# Designing a nanobody against a DUF3168 domain protein, one change at a time

The target is a DUF3168 domain-containing protein from Dyadobacter, and the binder is a nanobody. The structures are computed models, and whether each change helps or hurts binding is also a computational prediction, not a measured result.

Target sequence: MIEKAIIQLLLQSLPLKAIVDTRIYPNIIKRAVYPAVFVAANRMNKVDCDADMGLKTGVVEIGVMGADYLKCLNAIIAIREKLDEYSGMVGNVGITFLNGEEAPDGYDENTEVHLKSIEFQAYARIKSST

Starting nanobody, the first working design: QVQLVESGGGLVRPGGSLRLSCAASGSIFIFRAVGWYRQAPGKQRELVARILSFFITNYADSVKGRFTISRDNAKNAVYLQMNSLKPEDTAVYYCNAELSVFDPGDYWGQGTQVTVSS

A model of the two together, with the target as the first chain:
Amino acid sequence: MIEKAIIQLLLQSLPLKAIVDTRIYPNIIKRAVYPAVFVAANRMNKVDCDADMGLKTGVVEIGVMGADYLKCLNAIIAIREKLDEYSGMVGNVGITFLNGEEAPDGYDENTEVHLKSIEFQAYARIKSST
Amino acid sequence: QVQLVESGGGLVRPGGSLRLSCAASGSIFIFRAVGWYRQAPGKQRELVARILSFFITNYADSVKGRFTISRDNAKNAVYLQMNSLKPEDTAVYYCNAELSVFDPGDYWGQGTQVTVSS
């Protein structure tokens, strides 16, 4: 559910939409059309000491893949503008991001595709319906 | 404390195959980047293959087309499939991993010997 909440939040960014349209996916998919955004929240873990509300904390990674490096860079700028220090509710998910840190770039020589990515420390709590 | 454990090394004939695996001991977690390095006696350690987030892979030229790195997130393990092995592939192979940009410490396994001889 955390990935879906992040995707919904990113879909609100008009600058990002101008670059990737709605191509924002949870993790990698086969035969993606580039440029595209991929969201990984599989490094979010339950806090052992939190007995209530299901608090998770960890790292969210968001990657932009595409053939045009400048478009990938501009997408990362838009993602940072949307997510840096964000705190709010998306559906029943309360989520807080700290400021992101860019990870080292990647490049796939076979497909000639750049990867630019950013990691965020994040806190998430899934609110139960009462 | 995170530790990496390699397995799958051994002795094999030229033209043969081995599959190396790297797993964390003591806990399961997702790595941002995992690489395989090798060191032959009297030589410097060199990158063999690396897999980044979102399955971006890099290979040393000497192994392209013969070696394949892959990631199994459900098992929290990384594999190096080594095909068409040559005597010059003989080395100790090391797993190296990075957890995140917020935890930049290098994690290394103890190494596994791969020997290719006729």
């Amino acid at each position: 559910m955390i990935e879906k909440a992040i995707i919904q939040l990113l879909l609100q960014s008009l600058p990002l939409k101008a670059i990737v349209d709605t191509r924002i996916y949870p993790n990698i998919i086969k035969r993606a059309v580039y440029p595209a955004v991929f969201v990984a929240a599989n490094r979010m873990n339950k806090v052992d000491c939190d007995a209530d509300m299901g608090l998770k904390t960890g790292v969210v990674e968001i990657g932009v893949m595409g053939a045009d490096y400048l478009k990938c860079l501009n997408a990362i700028i838009a993602i940072r503008e949307k997510l840096d220090e964000y705190s709010g509710m998306v559906g029943n998910v309360g989520i807080t991001f700290l400021n992101g840190e860019e990870a080292p770039d990647g490049y796939d020589e076979n497909t000639e595709v750049h990867l630019k990515s950013i990691e965020f420390q994040a806190y998430a709590r899934i609110k139960s319906s009462t | 404390q995170v530790q990496l454990v390699e397995s799958g090394g051994g002795l094999v004939r030229p033209g043969g195959s081995l599959r190396l695996s790297c797993a964390a001991s003591g806990s399961i977690f997702i790595f941002r980047a995992v690489g395989w390095y090798r060191q032959a006696p009297g030589k410097q350690r060199e990158l063999v293959a690396r897999i980044l987030s979102f399955f971006i892979t890099n290979y040393a030229d000497s192994v392209k087309g013969r070696f394949t790195i892959s990631r199994d997130n459900a098992k929290n393990a990384v594999y190096l499939q080594m095909n068409s092995l040559k005597p010059e592939d003989t080395a100790v192979y090391y797993c190296n991993a990075e957890l995140s940009v917020f935890d930049p410490g290098d994690y290394w396994g103890q190494g596994t010997q791969v020997t290719v001889s006729s």

## 1. Val101→Arg

Should Val101→Arg, in CDR3, go into the affinity-maturation round? No; it is predicted to undermine binding badly, so the working design stays as it is. The binder's Val101 packs against target residues Glu101, Ala103 and Glu119, and its backbone hydrogen-bonds to Glu119. With Arg there, the model no longer places the interface reliably, so the new contacts can't be read. Arg's positive charge might seem welcome beside two acidic residues, but the likelier story is that a long, charged side chain doesn't suit a spot filled by a small, greasy one.

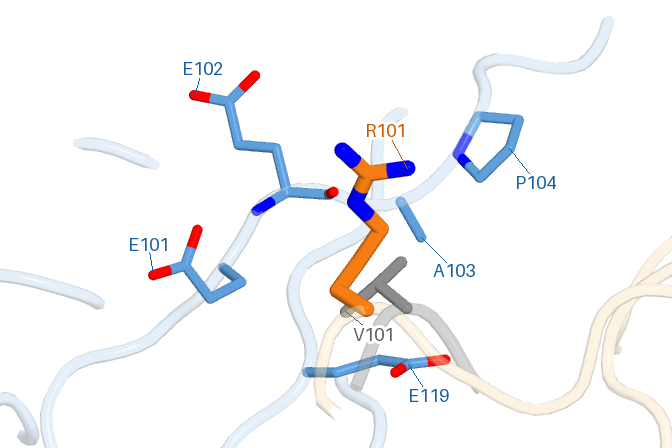
Close-up of Val101→Arg, with the old side chain in gray, the new one in orange and target residues Glu101, Ala103 and Glu119 among those in blue. The close-ups each come from a single predicted structure, whose polar contacts are dashed; the description keeps to bonds found in a majority of the models.

## 2. Arg32→Tyr

Would ordering Arg32→Tyr, in CDR1, give me a better binder than I have now? No, a much worse one, according to the prediction, and Arg32 is kept. In the working design, the binder's Arg32 packs on the target's Ala103, Pro104 and Glu119 and forms a salt bridge with Glu119. Tyr brings an aromatic ring but no positive charge to pair with that acid, which probably contributes to the loss. The mutant's own pose is too uncertain to show what Tyr touches instead.

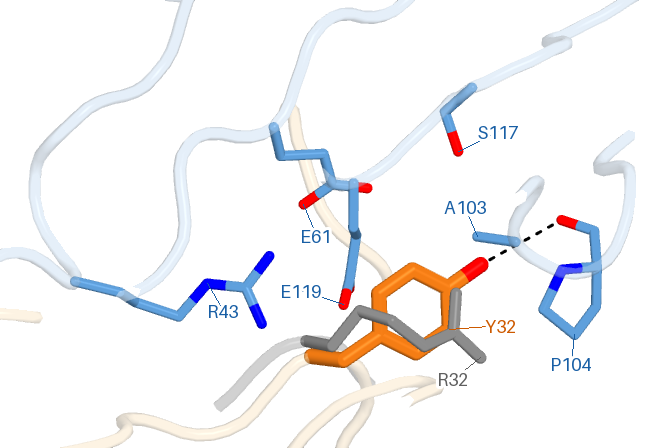
Close-up of Arg32→Tyr, with target residues Ala103, Pro104 and Glu119 among those drawn.

## 3. Arg32→Asn with Thr57→Val

Does pairing Arg32→Asn in CDR1 with Thr57→Val in CDR2 do anything to binding at all? Yes, it is predicted to weaken it, and neither substitution is carried forward. Arg32 has the same salt bridge to the target's Glu119 to lose, and Asn is polar but uncharged. Thr57 makes only glancing contact with the target's Tyr107, so there is less at stake there. Losing the charge is a plausible cause, but the two changes came together and the model gives no dependable pose, so the blame can't be divided.

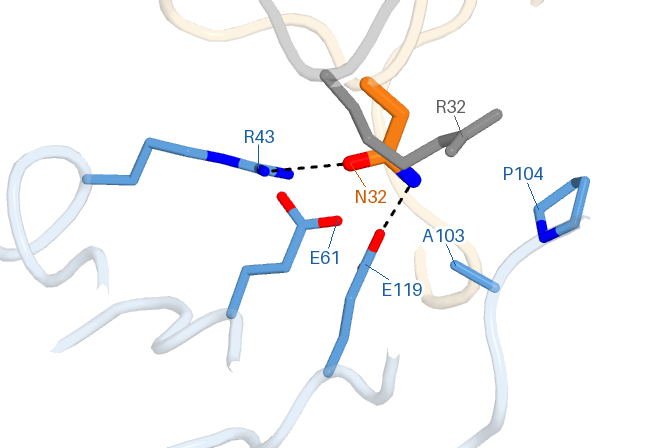
Close-up of the Arg32→Asn substitution, with target residues Ala103, Pro104 and Glu119 among those drawn.

## 4. Arg32→Val

True or false: with Arg32→Val, the nanobody no longer binds the target as well as the working design. True, by prediction, and the drop is large; Arg32 stays. Val is small, greasy and uncharged, so it can't replace the salt bridge between the binder's Arg32 and the target's Glu119. That loss is a reasonable explanation, though once again the mutant's contacts can't be trusted enough to confirm it.

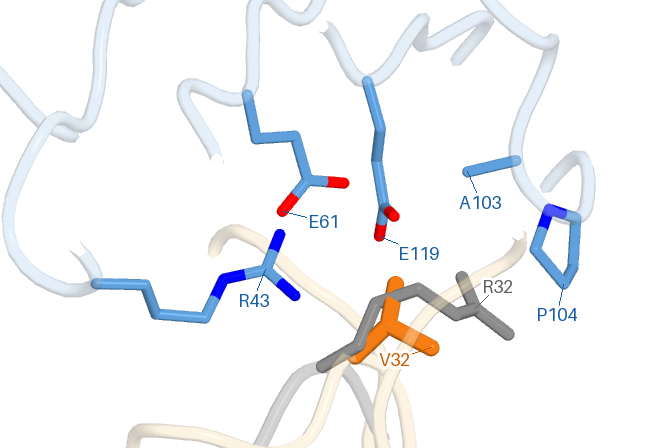
Close-up of Arg32→Val, with target residues Ala103, Pro104 and Glu119 among those drawn.

## 5. Phe29→Leu with Leu52→Asn

Is the mutant with Phe29→Leu in CDR1 and Leu52→Asn in CDR2 a weaker or stronger partner for the target? Stronger, it appears from the prediction, and both substitutions enter the working design. Phe29 has no steady contact with the target, whereas Leu29 packs on the target's Asn42. At position 52, one light contact replaces another: Leu grazes the target's Gly106, Asn its Leu115. Nearby, the binder's Phe54 gains contact with Ser117 and gives up Ala40. The new Leu29 contact may help, but nothing here separates its effect from that of Asn52.

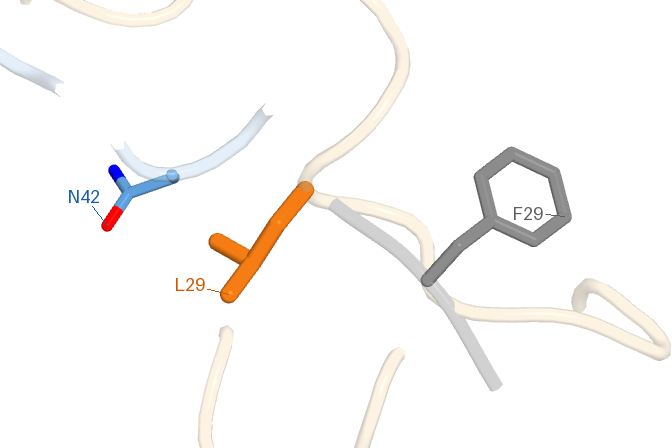
Close-up of Phe29→Leu, with the old binder laid onto the new pose and target residue Asn42 drawn.

## 6. Phe102→Ile

Is Phe102→Ile, in CDR3, worth synthesizing if my goal is tighter predicted binding? Yes, likely worth it: binding is predicted to improve, and Ile102 joins the working design. The binder's Phe102 packs on the target's Val59, Glu101, Glu119, Phe120 and Gln121. Ile keeps all of these except Gln121, and its backbone gains a hydrogen bond to Glu119. Meanwhile, the binder's Arg32 loses its salt bridge to that same Glu119. A somewhat smaller greasy side chain may simply fit better here, with the new hydrogen bond helping to offset what is lost.

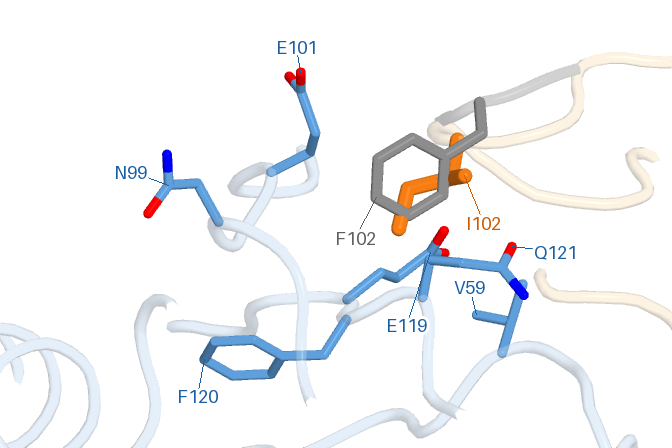
Close-up of Phe102→Ile, with target residues Val59, Glu119, Phe120 and Gln121 among those drawn.

## 7. Ile102→Asn

Should Ile102→Asn go into the affinity-maturation round? No; it is expected to undermine binding, and Ile102 remains. Of the contacts Ile102 makes with the target, Asn keeps only the packing on Glu101. Val59, Glu119 and Phe120 drop out, along with the backbone hydrogen bond to Glu119. Asn is polar, so it is probably a poor partner for the greasy Val59 and Phe120.

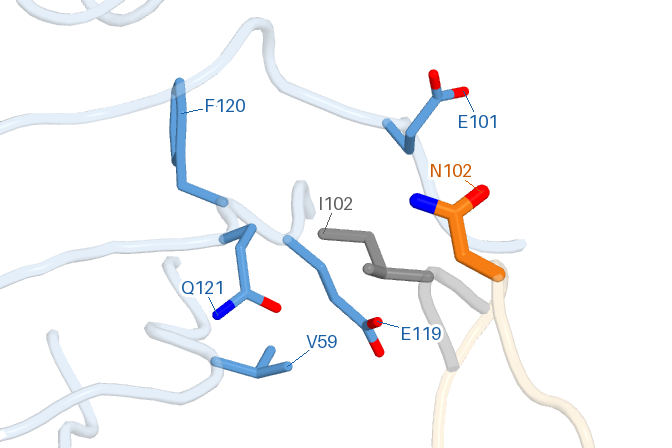
Close-up of Ile102→Asn, with target residues Val59, Glu101, Glu119 and Phe120 among those drawn.

## 8. Arg32→Trp with Val101→Asn

Would ordering Arg32→Trp in CDR1 together with Val101→Asn in CDR3 give me a better binder than I have now? No, a far worse binder, the prediction says, and both original residues stay. In the current working design, the binder's Arg32 packs on the target's Pro104, while Val101 packs on Ala103 and Glu119 and hydrogen-bonds to Glu119 through its backbone. The mutant gives no reliable view of either position. Trp removes a positive charge and Asn replaces a greasy side chain with a polar one; either could hurt, and this mutant can't say which matters more.

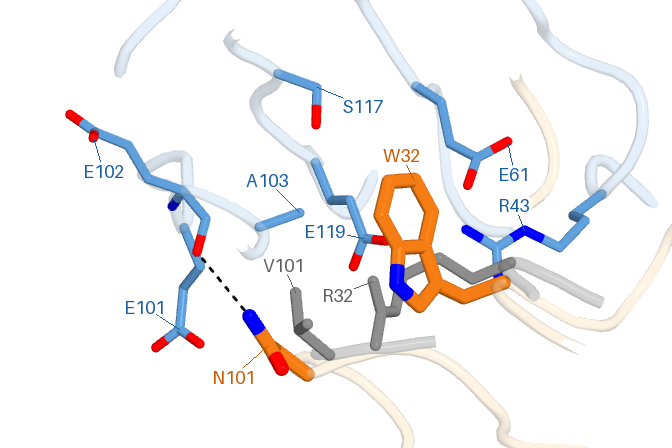
Close-up of Arg32→Trp and Val101→Asn, with target residues Ala103 and Glu119 among those drawn.

## 9. Ser53→Arg

Does Ser53→Arg, in CDR2, do anything to binding at all? Yes, it is predicted to strengthen it, and Arg53 is carried forward. The binder's Ser53 makes a hydrogen bond to the target's Glu61. Arg53 forms a salt bridge with that acid and also packs on it and on Ala40. Elsewhere, the binder's Leu99 now packs on the target's Arg43, while Phe54 lets go of Ser117. The likely gain is a positive charge placed beside a negative one.

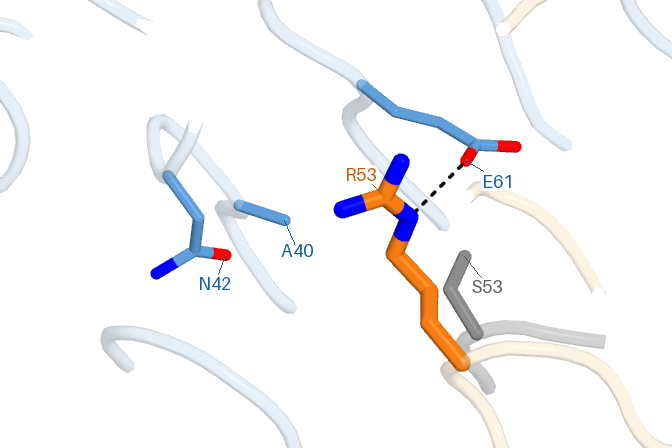
Close-up of Ser53→Arg, with target residues Ala40, Asn42 and Glu61 drawn.

## 10. Arg32→Leu with Phe55→Trp

True or false: with Arg32→Leu in CDR1 and Phe55→Trp in CDR2, the nanobody no longer binds the target as well as the working design. True, and by a wide margin in the prediction, so neither is kept. By now the binder's Arg32 only lightly touches the target's Glu61, Ala103, Pro104 and Glu119; Leu touches the same set without Pro104. Trp55 still packs on Ile28, as Phe55 did, and the binder's Phe54 even picks up Ile28 and Met65. These contacts don't account for so large a loss. The missing positive charge near Glu61 and Glu119 may contribute, but the effect of Trp55 is not isolated.

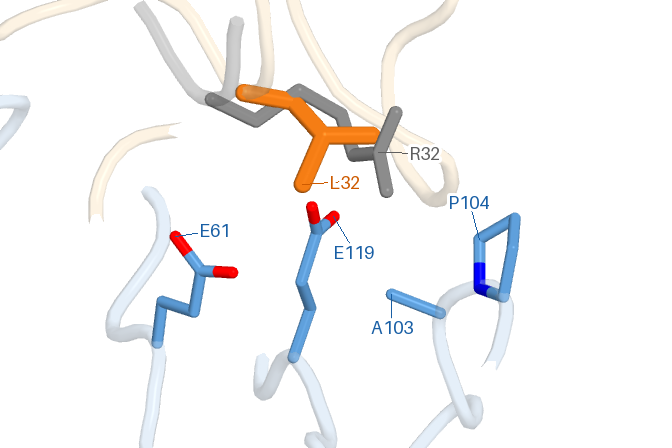
Close-up of the Arg32→Leu substitution, with target residues Glu61, Ala103, Pro104 and Glu119 drawn.

## 11. Arg32→Met

Is the Arg32→Met mutant a weaker or stronger partner for the target? Weaker, it appears from the prediction, and Arg32 holds its place. Met is long and flexible like Arg but carries no charge. It still brushes the target's Glu61 and Glu119 but loses the light touches on Ala103 and Pro104. As this substitution was made alone, it suggests that Arg's charge matters beside those two acids even without a lasting salt bridge.

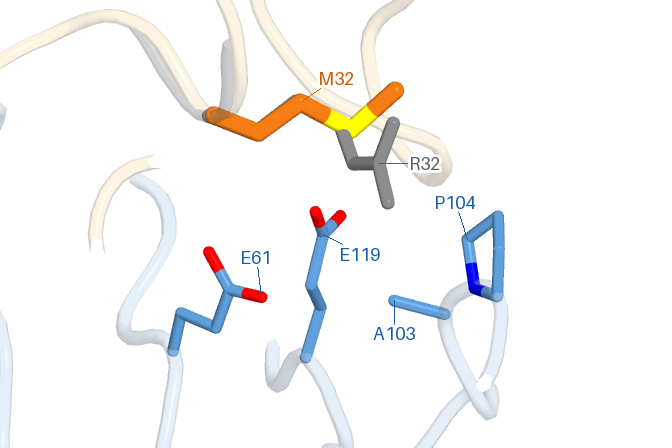
Close-up of Arg32→Met, with target residues Glu61, Ala103, Pro104 and Glu119 drawn.

## 12. Asp103→Tyr

Is Asp103→Tyr, in CDR3, worth synthesizing if my goal is tighter predicted binding? No, it is predicted to bind worse, so Asp103 stays. The binder's Asp103 forms a salt bridge with the target's Arg43. Tyr gives that up but packs on Val59 and Gln121 and hydrogen-bonds to Gln121, and the neighboring Ile102 gains Gln121 too. The new contacts look respectable on paper, so the prediction implies that they don't make up for the lost charge pair.

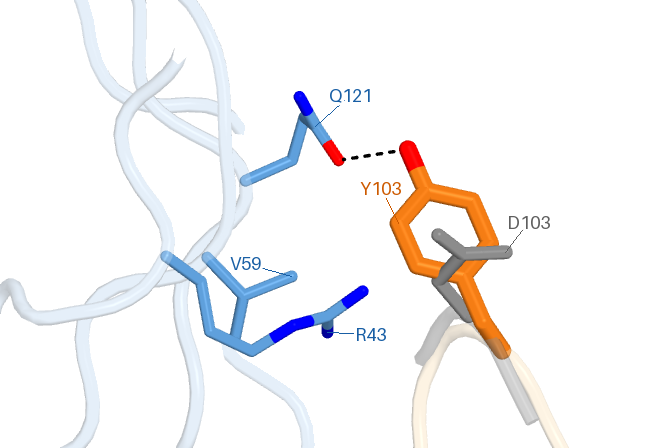
Close-up of Asp103→Tyr, with target residues Arg43, Val59 and Gln121 drawn.

## 13. Ile56→Gly

Should Ile56→Gly, in CDR2, go into the affinity-maturation round? No; it is predicted to undermine binding severely, and Ile56 is retained. The binder's Ile56 packs on the target's Gly106, Tyr107 and Leu115. Gly has no side chain to speak of and keeps no steady contact with the target. Losing that greasy bulk is the natural explanation.

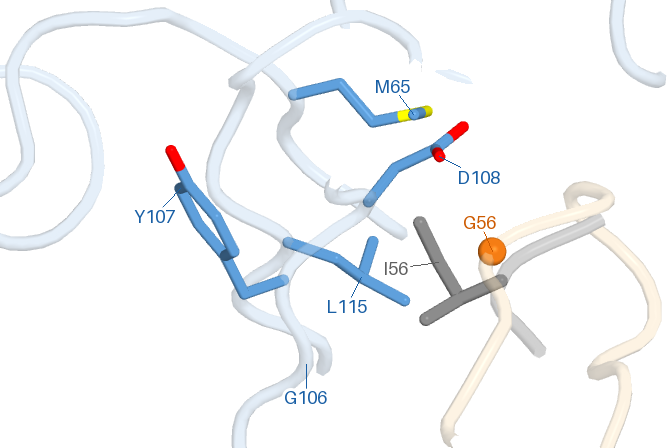
Close-up of Ile56→Gly, with target residues Gly106, Tyr107 and Leu115 among those drawn.

## 14. Ile102→Val

Would ordering Ile102→Val, in CDR3, give me a better binder than I have now? No, a worse binder is expected, and Ile102 remains. Val keeps the packing on the target's Val59, Glu101 and Glu119, as well as the backbone hydrogen bond to Glu119. What goes is the contact with Phe120. Val is also greasy but slightly smaller, so it probably fills this spot less well.

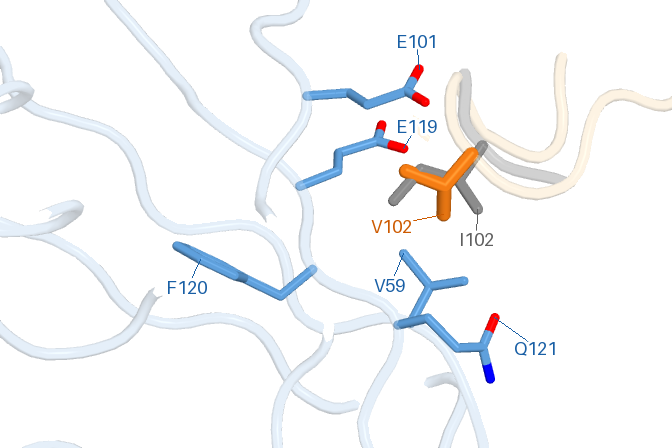
Close-up of Ile102→Val, with target residues Val59, Glu101, Glu119 and Phe120 among those drawn.

## 15. Ile102→Arg

Does Ile102→Arg do anything to binding at all? Yes, it is predicted to weaken it, and the working design is unchanged. Arg keeps packing on the target's Glu101 but loses Val59, Glu119 and Phe120, plus the backbone hydrogen bond to Glu119. Despite the acids nearby, the model shows no salt bridge. The charge seems not to repay the loss of greasy contact.

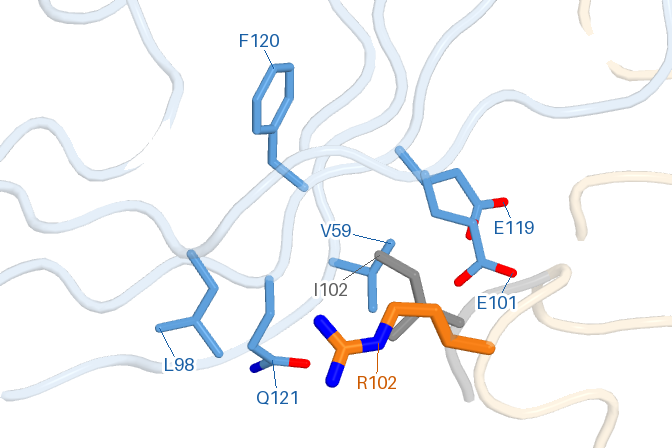
Close-up of Ile102→Arg, with target residues Val59, Glu101, Glu119 and Phe120 among those drawn.

## 16. Leu29→Thr with Phe54→His

True or false: with Leu29→Thr in CDR1 and Phe54→His in CDR2, the nanobody no longer binds the target as well as the working design. True, the prediction says, and far less well; both residues stay. Thr29 swaps Leu's packing on the target's Asn42 for a backbone hydrogen bond to it. The binder's Phe54 packs on Phe38, Glu61, Gly63 and Leu115, while His54 reaches only Phe38 and Met65. Arg53 also loses Ala40, and Phe55 loses Ile28. The more polar His may suit this greasy surface poorly, but the pair was not split.

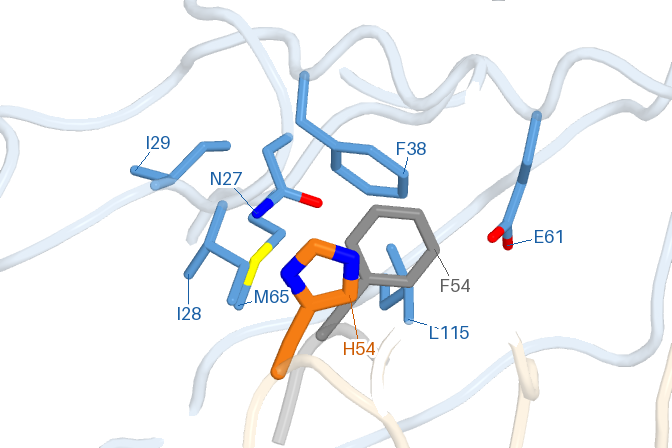
Close-up of the Phe54→His substitution, with target residues Phe38, Glu61, Met65 and Leu115 among those drawn.

## 17. Phe54→Ile

Is the Phe54→Ile mutant a weaker or stronger partner for the target? Much weaker, it appears from the prediction, so Phe54 is kept. Ile still packs on the target's Phe38 and Leu115 and gains Met65, but it loses Glu61 and Gly63. Other binder residues pick up contacts: Leu29 and Ile30 with Asn42, Arg53 with Phe38. The contacts alone don't explain so large a drop. Ile is greasy but smaller and not aromatic, which hints that Phe's broad, greasy ring is what counts.

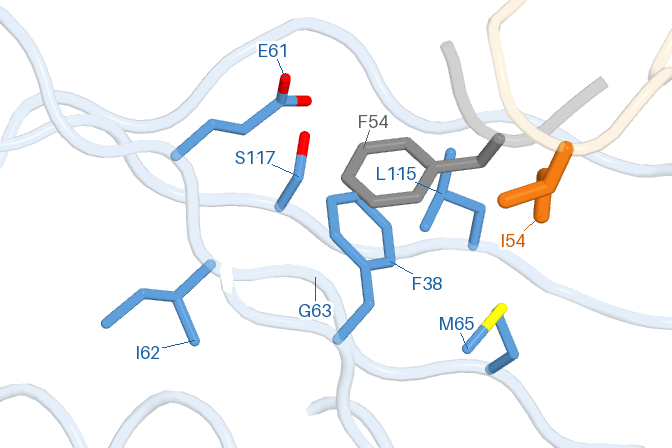
Close-up of Phe54→Ile, with target residues Phe38, Glu61, Gly63, Met65 and Leu115 among those drawn.

## 18. Ser100→Lys

Is Ser100→Lys, in CDR3, worth synthesizing if my goal is tighter predicted binding? No, it is predicted to bind far worse, and Ser100 stays. The binder's small Ser100 packs on the target's Val59. Lys is long and charged, a doubtful match for that greasy neighbor, but the mutant's pose is too uncertain to show where it goes.

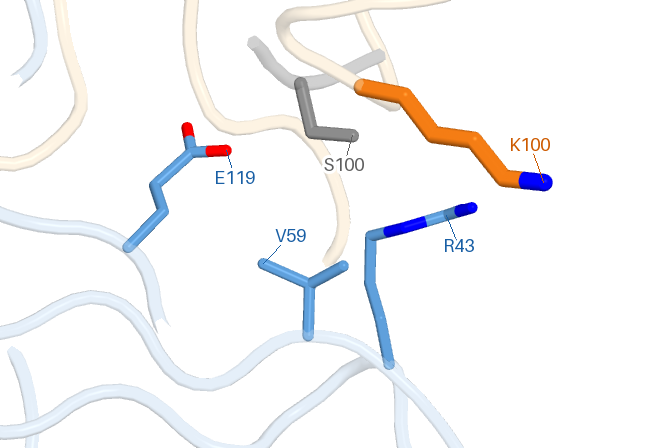
Close-up of Ser100→Lys, with target residues Arg43, Val59 and Glu119 drawn.

## The design that comes out ahead

The best design overall is the working design set by Ser53→Arg, which also carries Phe29→Leu, Leu52→Asn and Phe102→Ile. It is predicted to bind far better than the starting nanobody.

Final sequence: QVQLVESGGGLVRPGGSLRLSCAASGSILIFRAVGWYRQAPGKQRELVARINRFFITNYADSVKGRFTISRDNAKNAVYLQMNSLKPEDTAVYYCNAELSVIDPGDYWGQGTQVTVSS

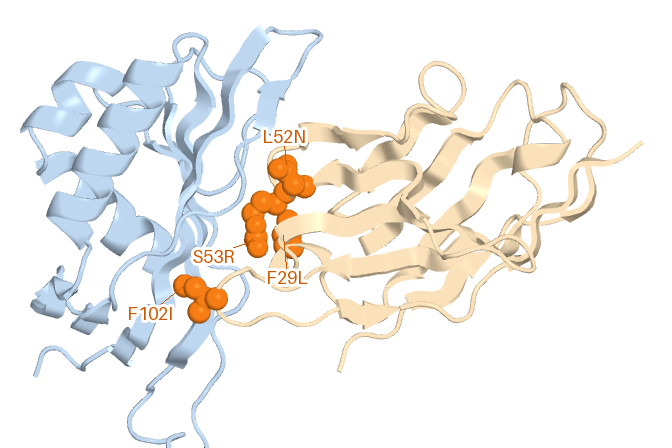
The whole final complex, with the target in pale blue, the binder in pale orange and the side chains that differ from the start as orange spheres.

## What this target wants from a binder

The predictions favor greasy side chains at several key positions in CDR2 and CDR3, along with charges matched to the target's. In CDR2, position 54 wants Phe: Ile is predicted to do much worse alone, and so is His, though alongside another change. Position 56 needs greasy bulk, at least compared with Gly. In CDR3, position 102 favors Ile over Phe, Val, Asn and Arg, so both size and greasiness seem to matter. Position 101 looks best with Val; Arg fares badly alone in the predictions, and Asn was tried only in a pair.

For charge, Arg53 pairs with the target's Glu61, and Asp103 with its Arg43. Arg32 sits near Glu61 and Glu119, and every uncharged replacement tried there came out worse in the predictions, though some arrived with a second change. Keep position 100 small, since Lys is predicted to be costly. Leu29 and Asn52 are worth keeping as a pair, but their separate value is unknown.

Above all, avoid putting a charged or polar side chain where the binder meets the target's greasy residues, and avoid giving up a matched charge for extra contacts. An acid nearby is not reason enough to add Arg: the predictions favor it at position 53, but not at 101 or 102.